Researcher: The target is a DUF6970 domain-containing protein from Hymenobacter: MKRTLTLIMLGTLGLNACKKDEVTEDIPGCITQEVEAFTVNSTCKTTGLTTGASVKQYRFQNDLVYVFDEGSCQAGFSLVYNQKCEGIGSLGGFAGSTKINGESFSKAEFMRTIWQN

The starting binder is a nanobody, numbered sequentially along its chain: QVQLVESGGGLVQAGGSLRLSCAASGNISNNFIWGWYRQTPGSQRELVATIEPFDRSYAGNTNYVDSVKGRFTISGDNAKNTVYLQMSSLKPEDTAVYYCNLLDFSRPPPRYETYWGQGTQVTVSS

Structure prediction before any mutation:
């Protein structure tokens, strides 16, 4: 009777402990600050005809990058920032920019949406 | 804080060339995009070309509107805080006021800042 109860408790604790201790890959604090400001000030909302403002995370050239997209209410202009919150280029806009660091951003791997209007 | 001064405009015959310059005064960051825009009376200001810095080389990403590709070249000189527009094979439809633009994107929207020059007239006669 004691042996069966101990086995069940150990299994449950092991699963919960693993999930609780996984605190990794956090978005840099400087990015979260800028996302907060962006969400307050962005006016372009997703509709049937427009794609609203967003912040999305990508993997590009073995780094994580953050795309602050103003949305398609006009030209769909986006600014791209690295893990150190340094601006590294732009995408879209009236010029139709497609490259960051001399490489097409179409090669970037989408990771997740941080915020979407 | 940042002032932009264009120069190099003027009157030129069709098929000719001009070089526009735009110098920035004041303190600019290393995170900026230069642009040239143009405007005719009664129309909205339209983009012509942009150059984005990356690394220490200002052979950064350039973008052009289709109507000027192969004829216009944007370039920069970081040491002089200056952007250039080399215009070749000029056509009468290139006649406009040309404006220099600087976008400082050290901070994401809405905290980026934009600056405009006063404009320089380019007139292409047939």
């Amino acid at each position: 009777m004691k042996r069966t109860l101990t086995l069940i408790m150990l299994g449950t604790l092991g699963l919960n402990a693993c999930k609780k201790d996984e605190v990794t890959e956090d978005i840099p604090g400087c990015i979260t600050q800028e996302v907060e400001a962006f969400t307050v000030n962005s006016t372009c909302k997703t509709t049937g005809l427009t794609t609203g403002a967003s912040v999305k995370q990508y993997r590009f050239q073995n780094d994580l990058v953050y795309v602050f997209d103003e949305g398609s209410c006009q030209a769909g202009f986006s600014l791209v920032y690295n893990q150190k919150c340094e601006g590294i280029g732009s995408l879209g806009g009236f010029a139709g920019s497609t490259k960051i660091n001399g490489e097409s951003f179409s090669k970037a791997e989408f990771m997740r949406t941080i915020w979407q209007n | 804080q940042v002032q932009l001064v264009e120069s190099g405009g003027g009157l030129v015959q069709a098929g000719g060339s001009l070089r526009l310059s735009c110098a920035a005064s004041g303190n600019i960051s290393n995170n900026f995009i230069w642009g040239w825009y143009r405007q005719t009376p009664g129309s909205q200001r339209e983009l012509v070309a942009t150059i984005e810095p990356f690394d220490r080389s200002y052979a950064g990403n350039t973008n052009y509107v289709d109507s000027v590709k192969g004829r216009f070249t944007i370039s920069g000189d970081n040491a002089k805080n200056t952007v250039y527009l080399q215009m070749s094979s000029l056509k009468p439809e290139d006649t406009a006021v040309y404006y220099c633009n600087l976008l400082d994107f050290s901070r994401p929207p809405p905290r980026y800042e934009t600056y405009w020059g006063q404009g320089t007239q380019v007139t292409v006669s047939s």

Where does it sit?

Modeller: All structures and binding effects here are computed, not measured. The binder's CDR3 covers target helix residues E34, F38 and N41 and a hydrophobic patch of F68, F77, L79 and Y81. CDR1 reaches target G87, CDR2 meets S90, and the framework touches loop residues from F94 to G102. Each mutant is compared with the working design, the best so far.

Researcher: Could P53R with R56G boost binding?

Modeller: No, predicted binding falls. Neither CDR2 residue has a steady target contact, yet the mutant has no reliable pose. Removing proline and adding glycine may loosen the loop.

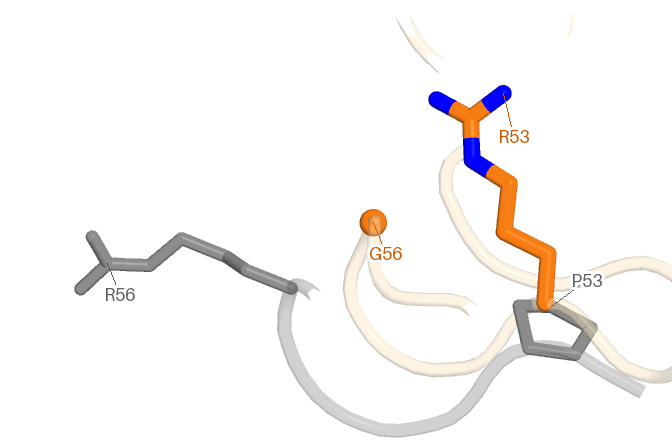
P53R and R56G on the working design's pose, with old side chains gray, new ones orange and no target residue (blue elsewhere) close enough to draw. Dashes in these pictures mark polar contacts in a single prediction; the discussion ignores those that don't recur across predictions.

Researcher: Quick check on F54M with P110L: gain, loss or wash?

Modeller: A large predicted loss, with no dependable pose. F54 in CDR2 has no steady contact, while P110 in CDR3 rests against target N41. This pair alone cannot separate their effects.

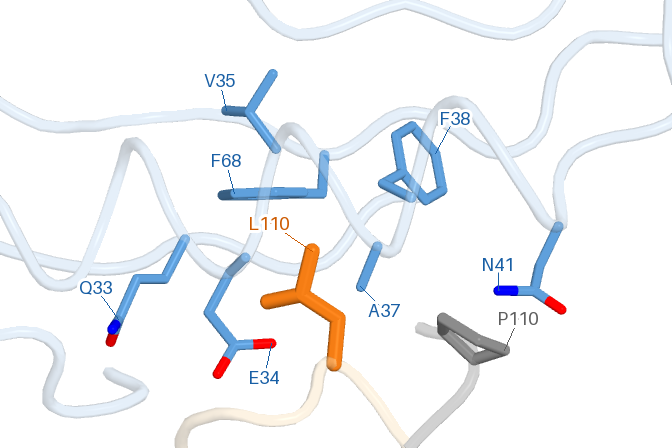
P110L on the working design's pose, near target A37, F38 and N41.

Researcher: Would L103R leave binding unaffected?

Modeller: No, predicted binding drops sharply. L103 in CDR3 lies against target F77, and the arginine mutant finds no convincing placement. A charge probably suits that hydrophobic spot poorly.

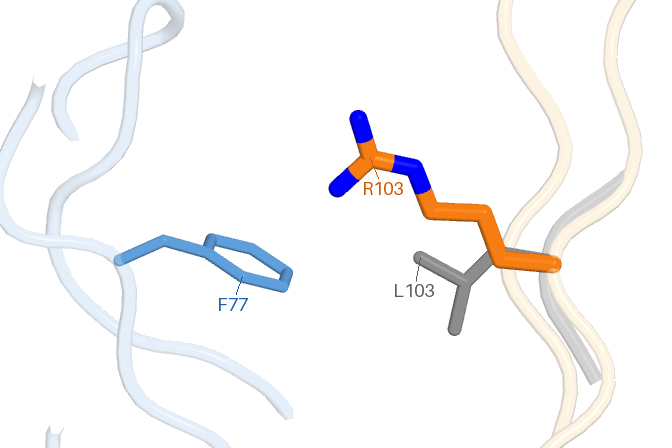
L103R on the working design's pose, beside target F77.

Researcher: Would F54Y be worth keeping?

Modeller: Not especially; predicted binding barely changes. Tyrosine adds contact with target N101. Binder L103 gains target L79, and binder P109 trades target E70 for Y81, without net benefit. F54 stays.

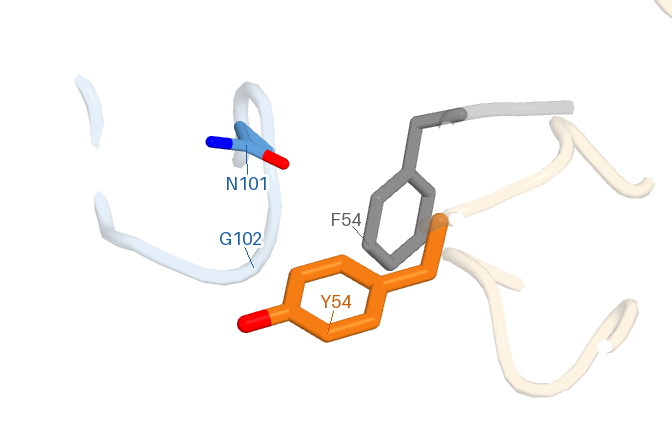
F54Y beside target N101 and G102.

Researcher: Could P110L alone strengthen binding?

Modeller: No, predicted binding falls steeply and the pose becomes uncertain, so this change is damaging even without F54M. Proline's compact ring probably fits against target N41 while holding CDR3 in shape.

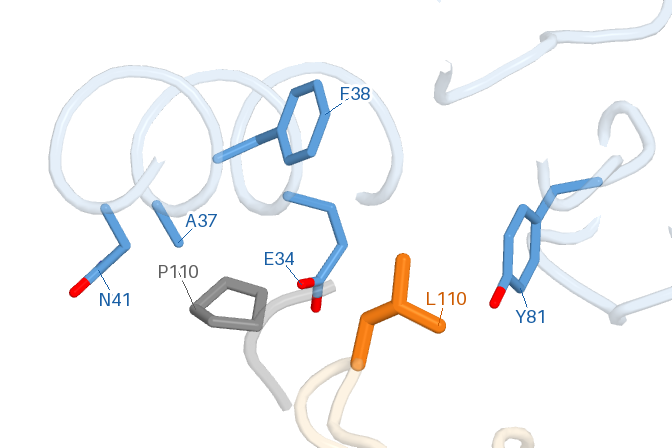
P110L on the working design's pose, near target E34, A37, F38 and N41.

Researcher: L103V with F105Q: gain, loss or wash?

Modeller: A heavy predicted loss, with no trustworthy pose. In CDR3, L103 meets target F77, and F105 covers target L79, Y81, G87 and G89. A shorter side chain and a polar one plausibly leave that surface poorly covered.

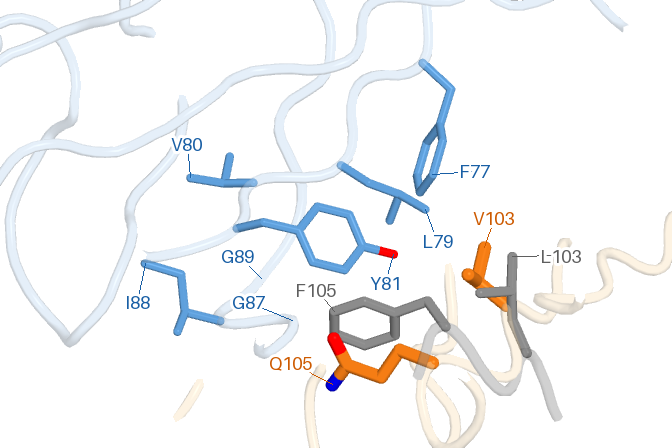
L103V and F105Q near target F77, L79, Y81 and G89.

Researcher: Is it true that P108T makes no difference?

Modeller: No, predicted binding is far weaker. P108 in CDR3 nestles among target E34, F68 and Y81. The threonine mutant has no clear placement, perhaps because it lacks the ring that stiffens the loop and faces those aromatics.

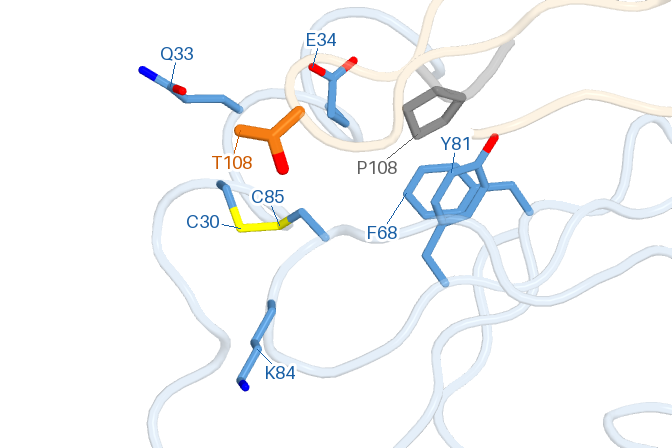
P108T on the working design's pose, near target E34, F68 and Y81.

Researcher: Would T50F with P109S be worth adopting?

Modeller: No, predicted binding declines, and the pose is doubtful. T50 in CDR2 only grazes target A95, whereas P109 in CDR3 contacts target F38, E70 and L79. Phenylalanine could crowd its surroundings, or serine could give up hydrophobic packing.

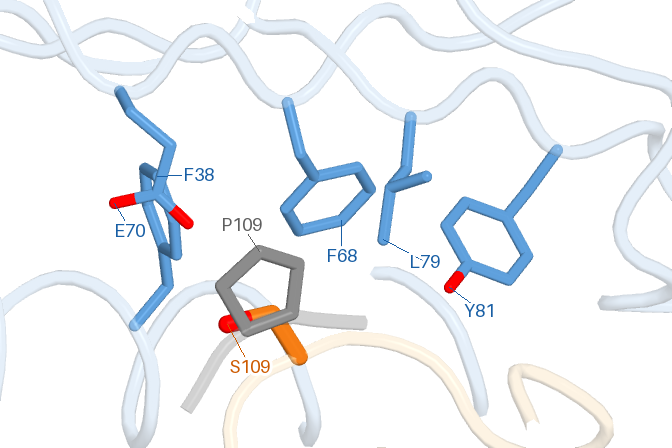
P109S near target F38, E70 and L79.

Researcher: Could N31M with P108A improve affinity?

Modeller: No, predicted affinity drops greatly, with no settled pose. Methionine cannot make the side-chain hydrogen bond that asparagine offers in CDR1, where N31 meets target G87's backbone. Alanine removes the ring beside target F68 and Y81. Either could contribute.

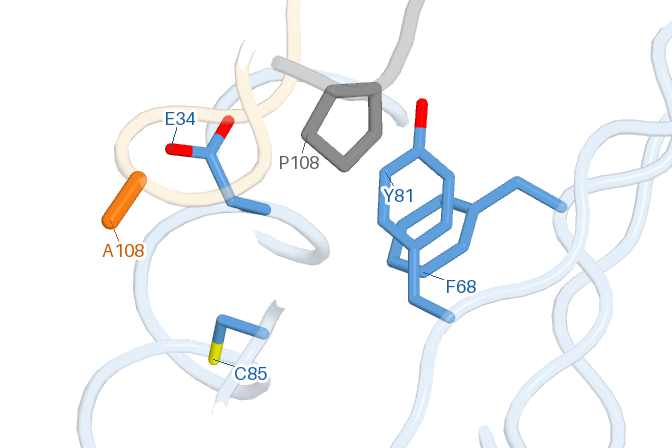
P108A on the working design's pose, near target E34, F68 and Y81.

Researcher: R107N with R111N: gain, loss or wash?

Modeller: A predicted loss, and the pose is unreliable. These CDR3 arginines form salt bridges with target E34, and R107's backbone hydrogen-bonds to target Y81. Short, neutral asparagines cannot replace the charge pairing, which likely explains it.

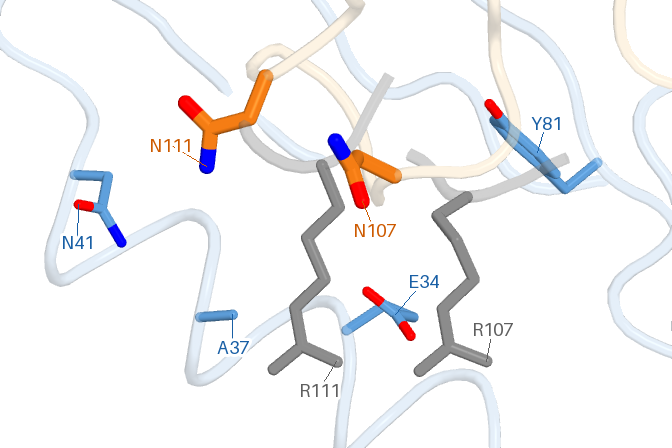
R107N and R111N on the working design's pose, near target E34 and Y81.

Researcher: Would P108L leave binding as it is?

Modeller: No, predicted binding falls a long way, again without a credible pose. Leucine is hydrophobic too, so the spot by target F68 and Y81 seems to need proline's shape or rigidity.

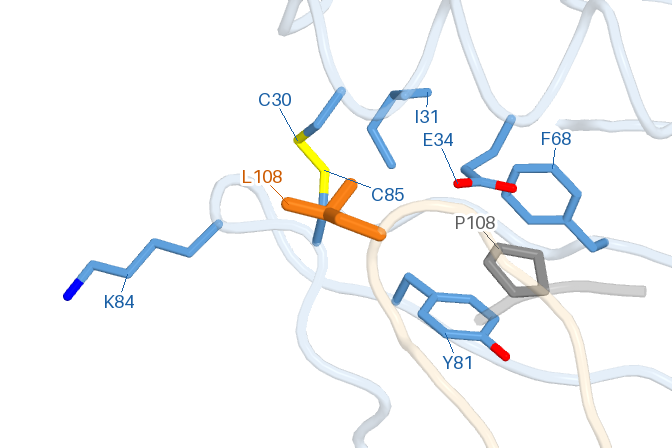
P108L on the working design's pose, near target E34, F68 and Y81.

Researcher: Would N31Q with Y112N be worth keeping?

Modeller: Yes, predicted binding improves, and this becomes the working design. Binder position 31 trades its hydrogen bond to target G87 for contact with E86. In CDR3, position 112 loses its hydrogen bond and packing with target E70, and now only brushes L79. These contacts don't explain the gain, and neither change is tested alone.

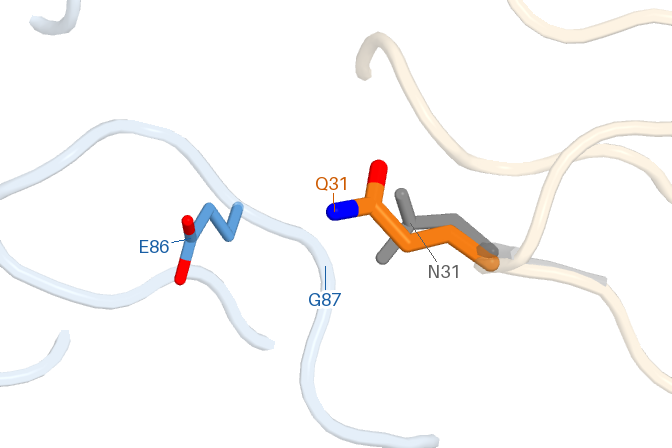
N31Q beside target E86 and G87.

Researcher: Could Q31M with D55A boost binding?

Modeller: No, it likely reduces binding, according to the prediction. Methionine leans on target G87 instead of E86, and CDR2 position 55 has no steady contact either way. Binder L47 also loses target A95, and binder E52 loses target G89, suggesting a less snug fit.

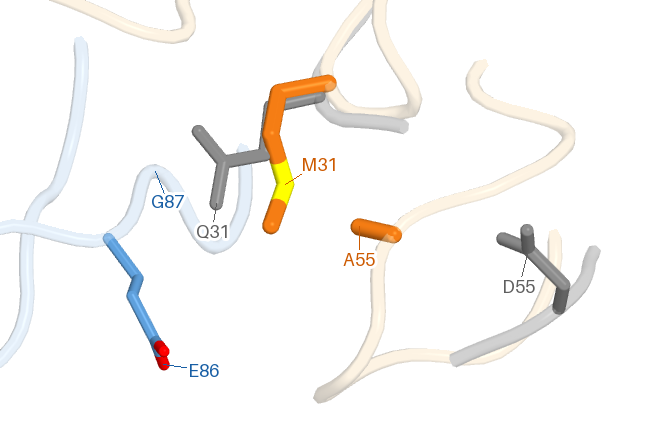
Q31M and D55A, with target E86 and G87.

Researcher: S106R: gain, loss or wash?

Modeller: A predicted gain, so it joins the working design. Like serine, this CDR3 arginine only skims target Y81 and C85. However, binder Q31 gains a hydrogen bond to target G87's backbone, and binder R107 adds packing against target E34, so the benefit may be indirect.

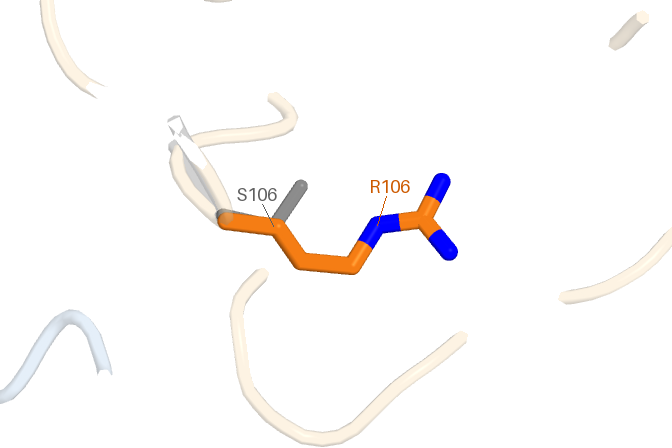
S106R, with no target residue close enough to draw.

Researcher: Is binding unaffected by E52D with F105W?

Modeller: No, predicted binding plunges, and no firm pose emerges. E52 in CDR2 hydrogen-bonds to target S90 and its backbone, which the shorter aspartate may not reach. Tryptophan may be too large for F105's place against target L79 and G87 to G89.

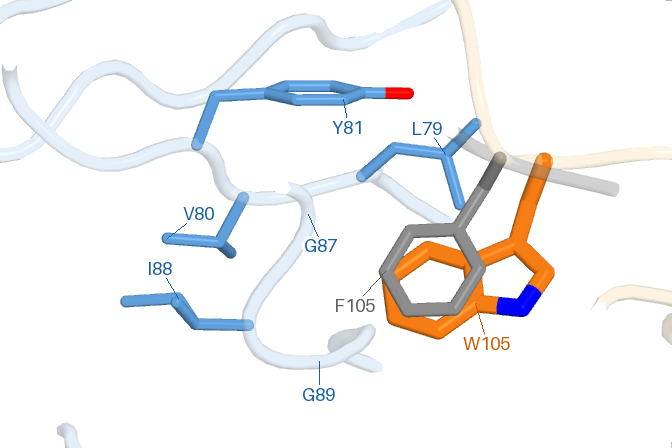
F105W near target L79, Y81, G87, I88 and G89.

Researcher: Would R106E with P108N be worth adopting?

Modeller: No, predicted binding declines severely, leaving the pose unresolved. Binder position 106, only lightly touching the target, reverses charge, and P108's ring is removed from beside target E34, F68 and Y81. Earlier mutants suggest the proline's loss could suffice.

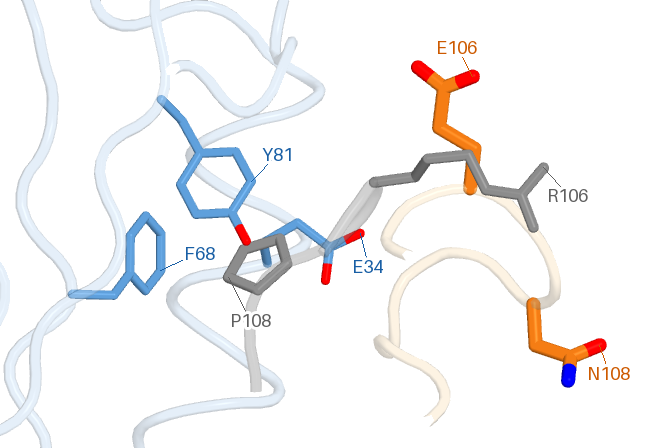
R106E and P108N on the working design's pose, near target E34, F68 and Y81.

Researcher: Could L103F with F105L strengthen binding?

Modeller: No, predicted binding is much weaker, with no secure placement. L103 fits against target F77 and L79, and F105 against L79 and G87 to G89. Swapping them preserves overall hydrophobicity, so shape probably matters.

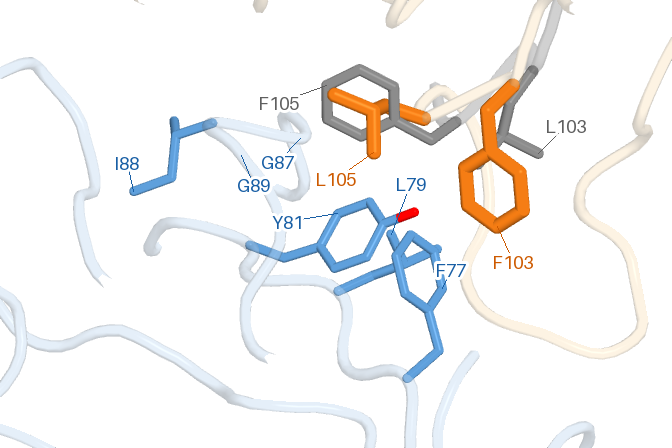
L103F and F105L near target F77, L79, Y81 and G89.

Researcher: W34Y with N112S: gain, loss or wash?

Modeller: A predicted gain, and both changes are kept. Binder position 34 in CDR1 has no steady target contact before or after, and serine at 112, like asparagine, just brushes target L79. The contacts leave the improvement unexplained.

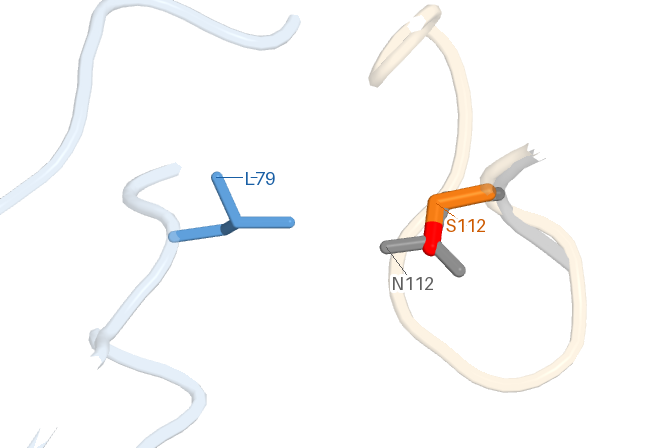
N112S beside target L79.

Researcher: Which design comes out best overall?

Modeller: That last mutant, carrying N31Q, W34Y, S106R and Y112S relative to the start. Its predicted binding is far better, and its modelled interface is confident.

Its sequence is: QVQLVESGGGLVQAGGSLRLSCAASGNISNQFIYGWYRQTPGSQRELVATIEPFDRSYAGNTNYVDSVKGRFTISGDNAKNTVYLQMSSLKPEDTAVYYCNLLDFRRPPPRSETYWGQGTQVTVSS

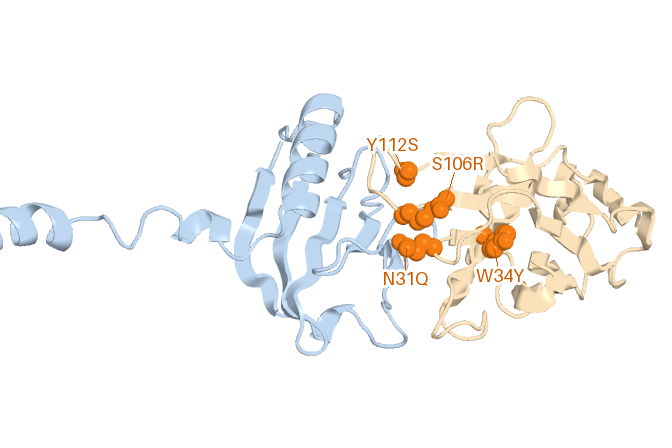
The final complex, with target pale blue, binder pale orange and side chains that differ from the start as orange spheres.

Researcher: What does this target want from a binder?

Modeller: The predictions favor a closely fitted CDR3: leucine at 103 against target F77 and L79, phenylalanine at 105 over L79, Y81 and G87 to G89, and prolines at 108 to 110 against F68, Y81, F38 and N41. Arginines at 107 and 111 pair with target E34. Evidence for 105, 107, 109 and 111 comes only from paired changes.

Around that core, the best design has binder Q31 hydrogen-bonding to target G87 and E52 to S90, while framework L47, N61 and N63 hold the target loop from F94 to K99. Predicted gains come at the margins, with arginine at 106 and, in paired changes, glutamine at 31, tyrosine at 34 and a small polar residue at 112. The predictions argue against replacing the CDR3 prolines, putting charge at 103, reshaping the hydrophobic pair at 103 and 105, or neutralizing the arginines facing target E34.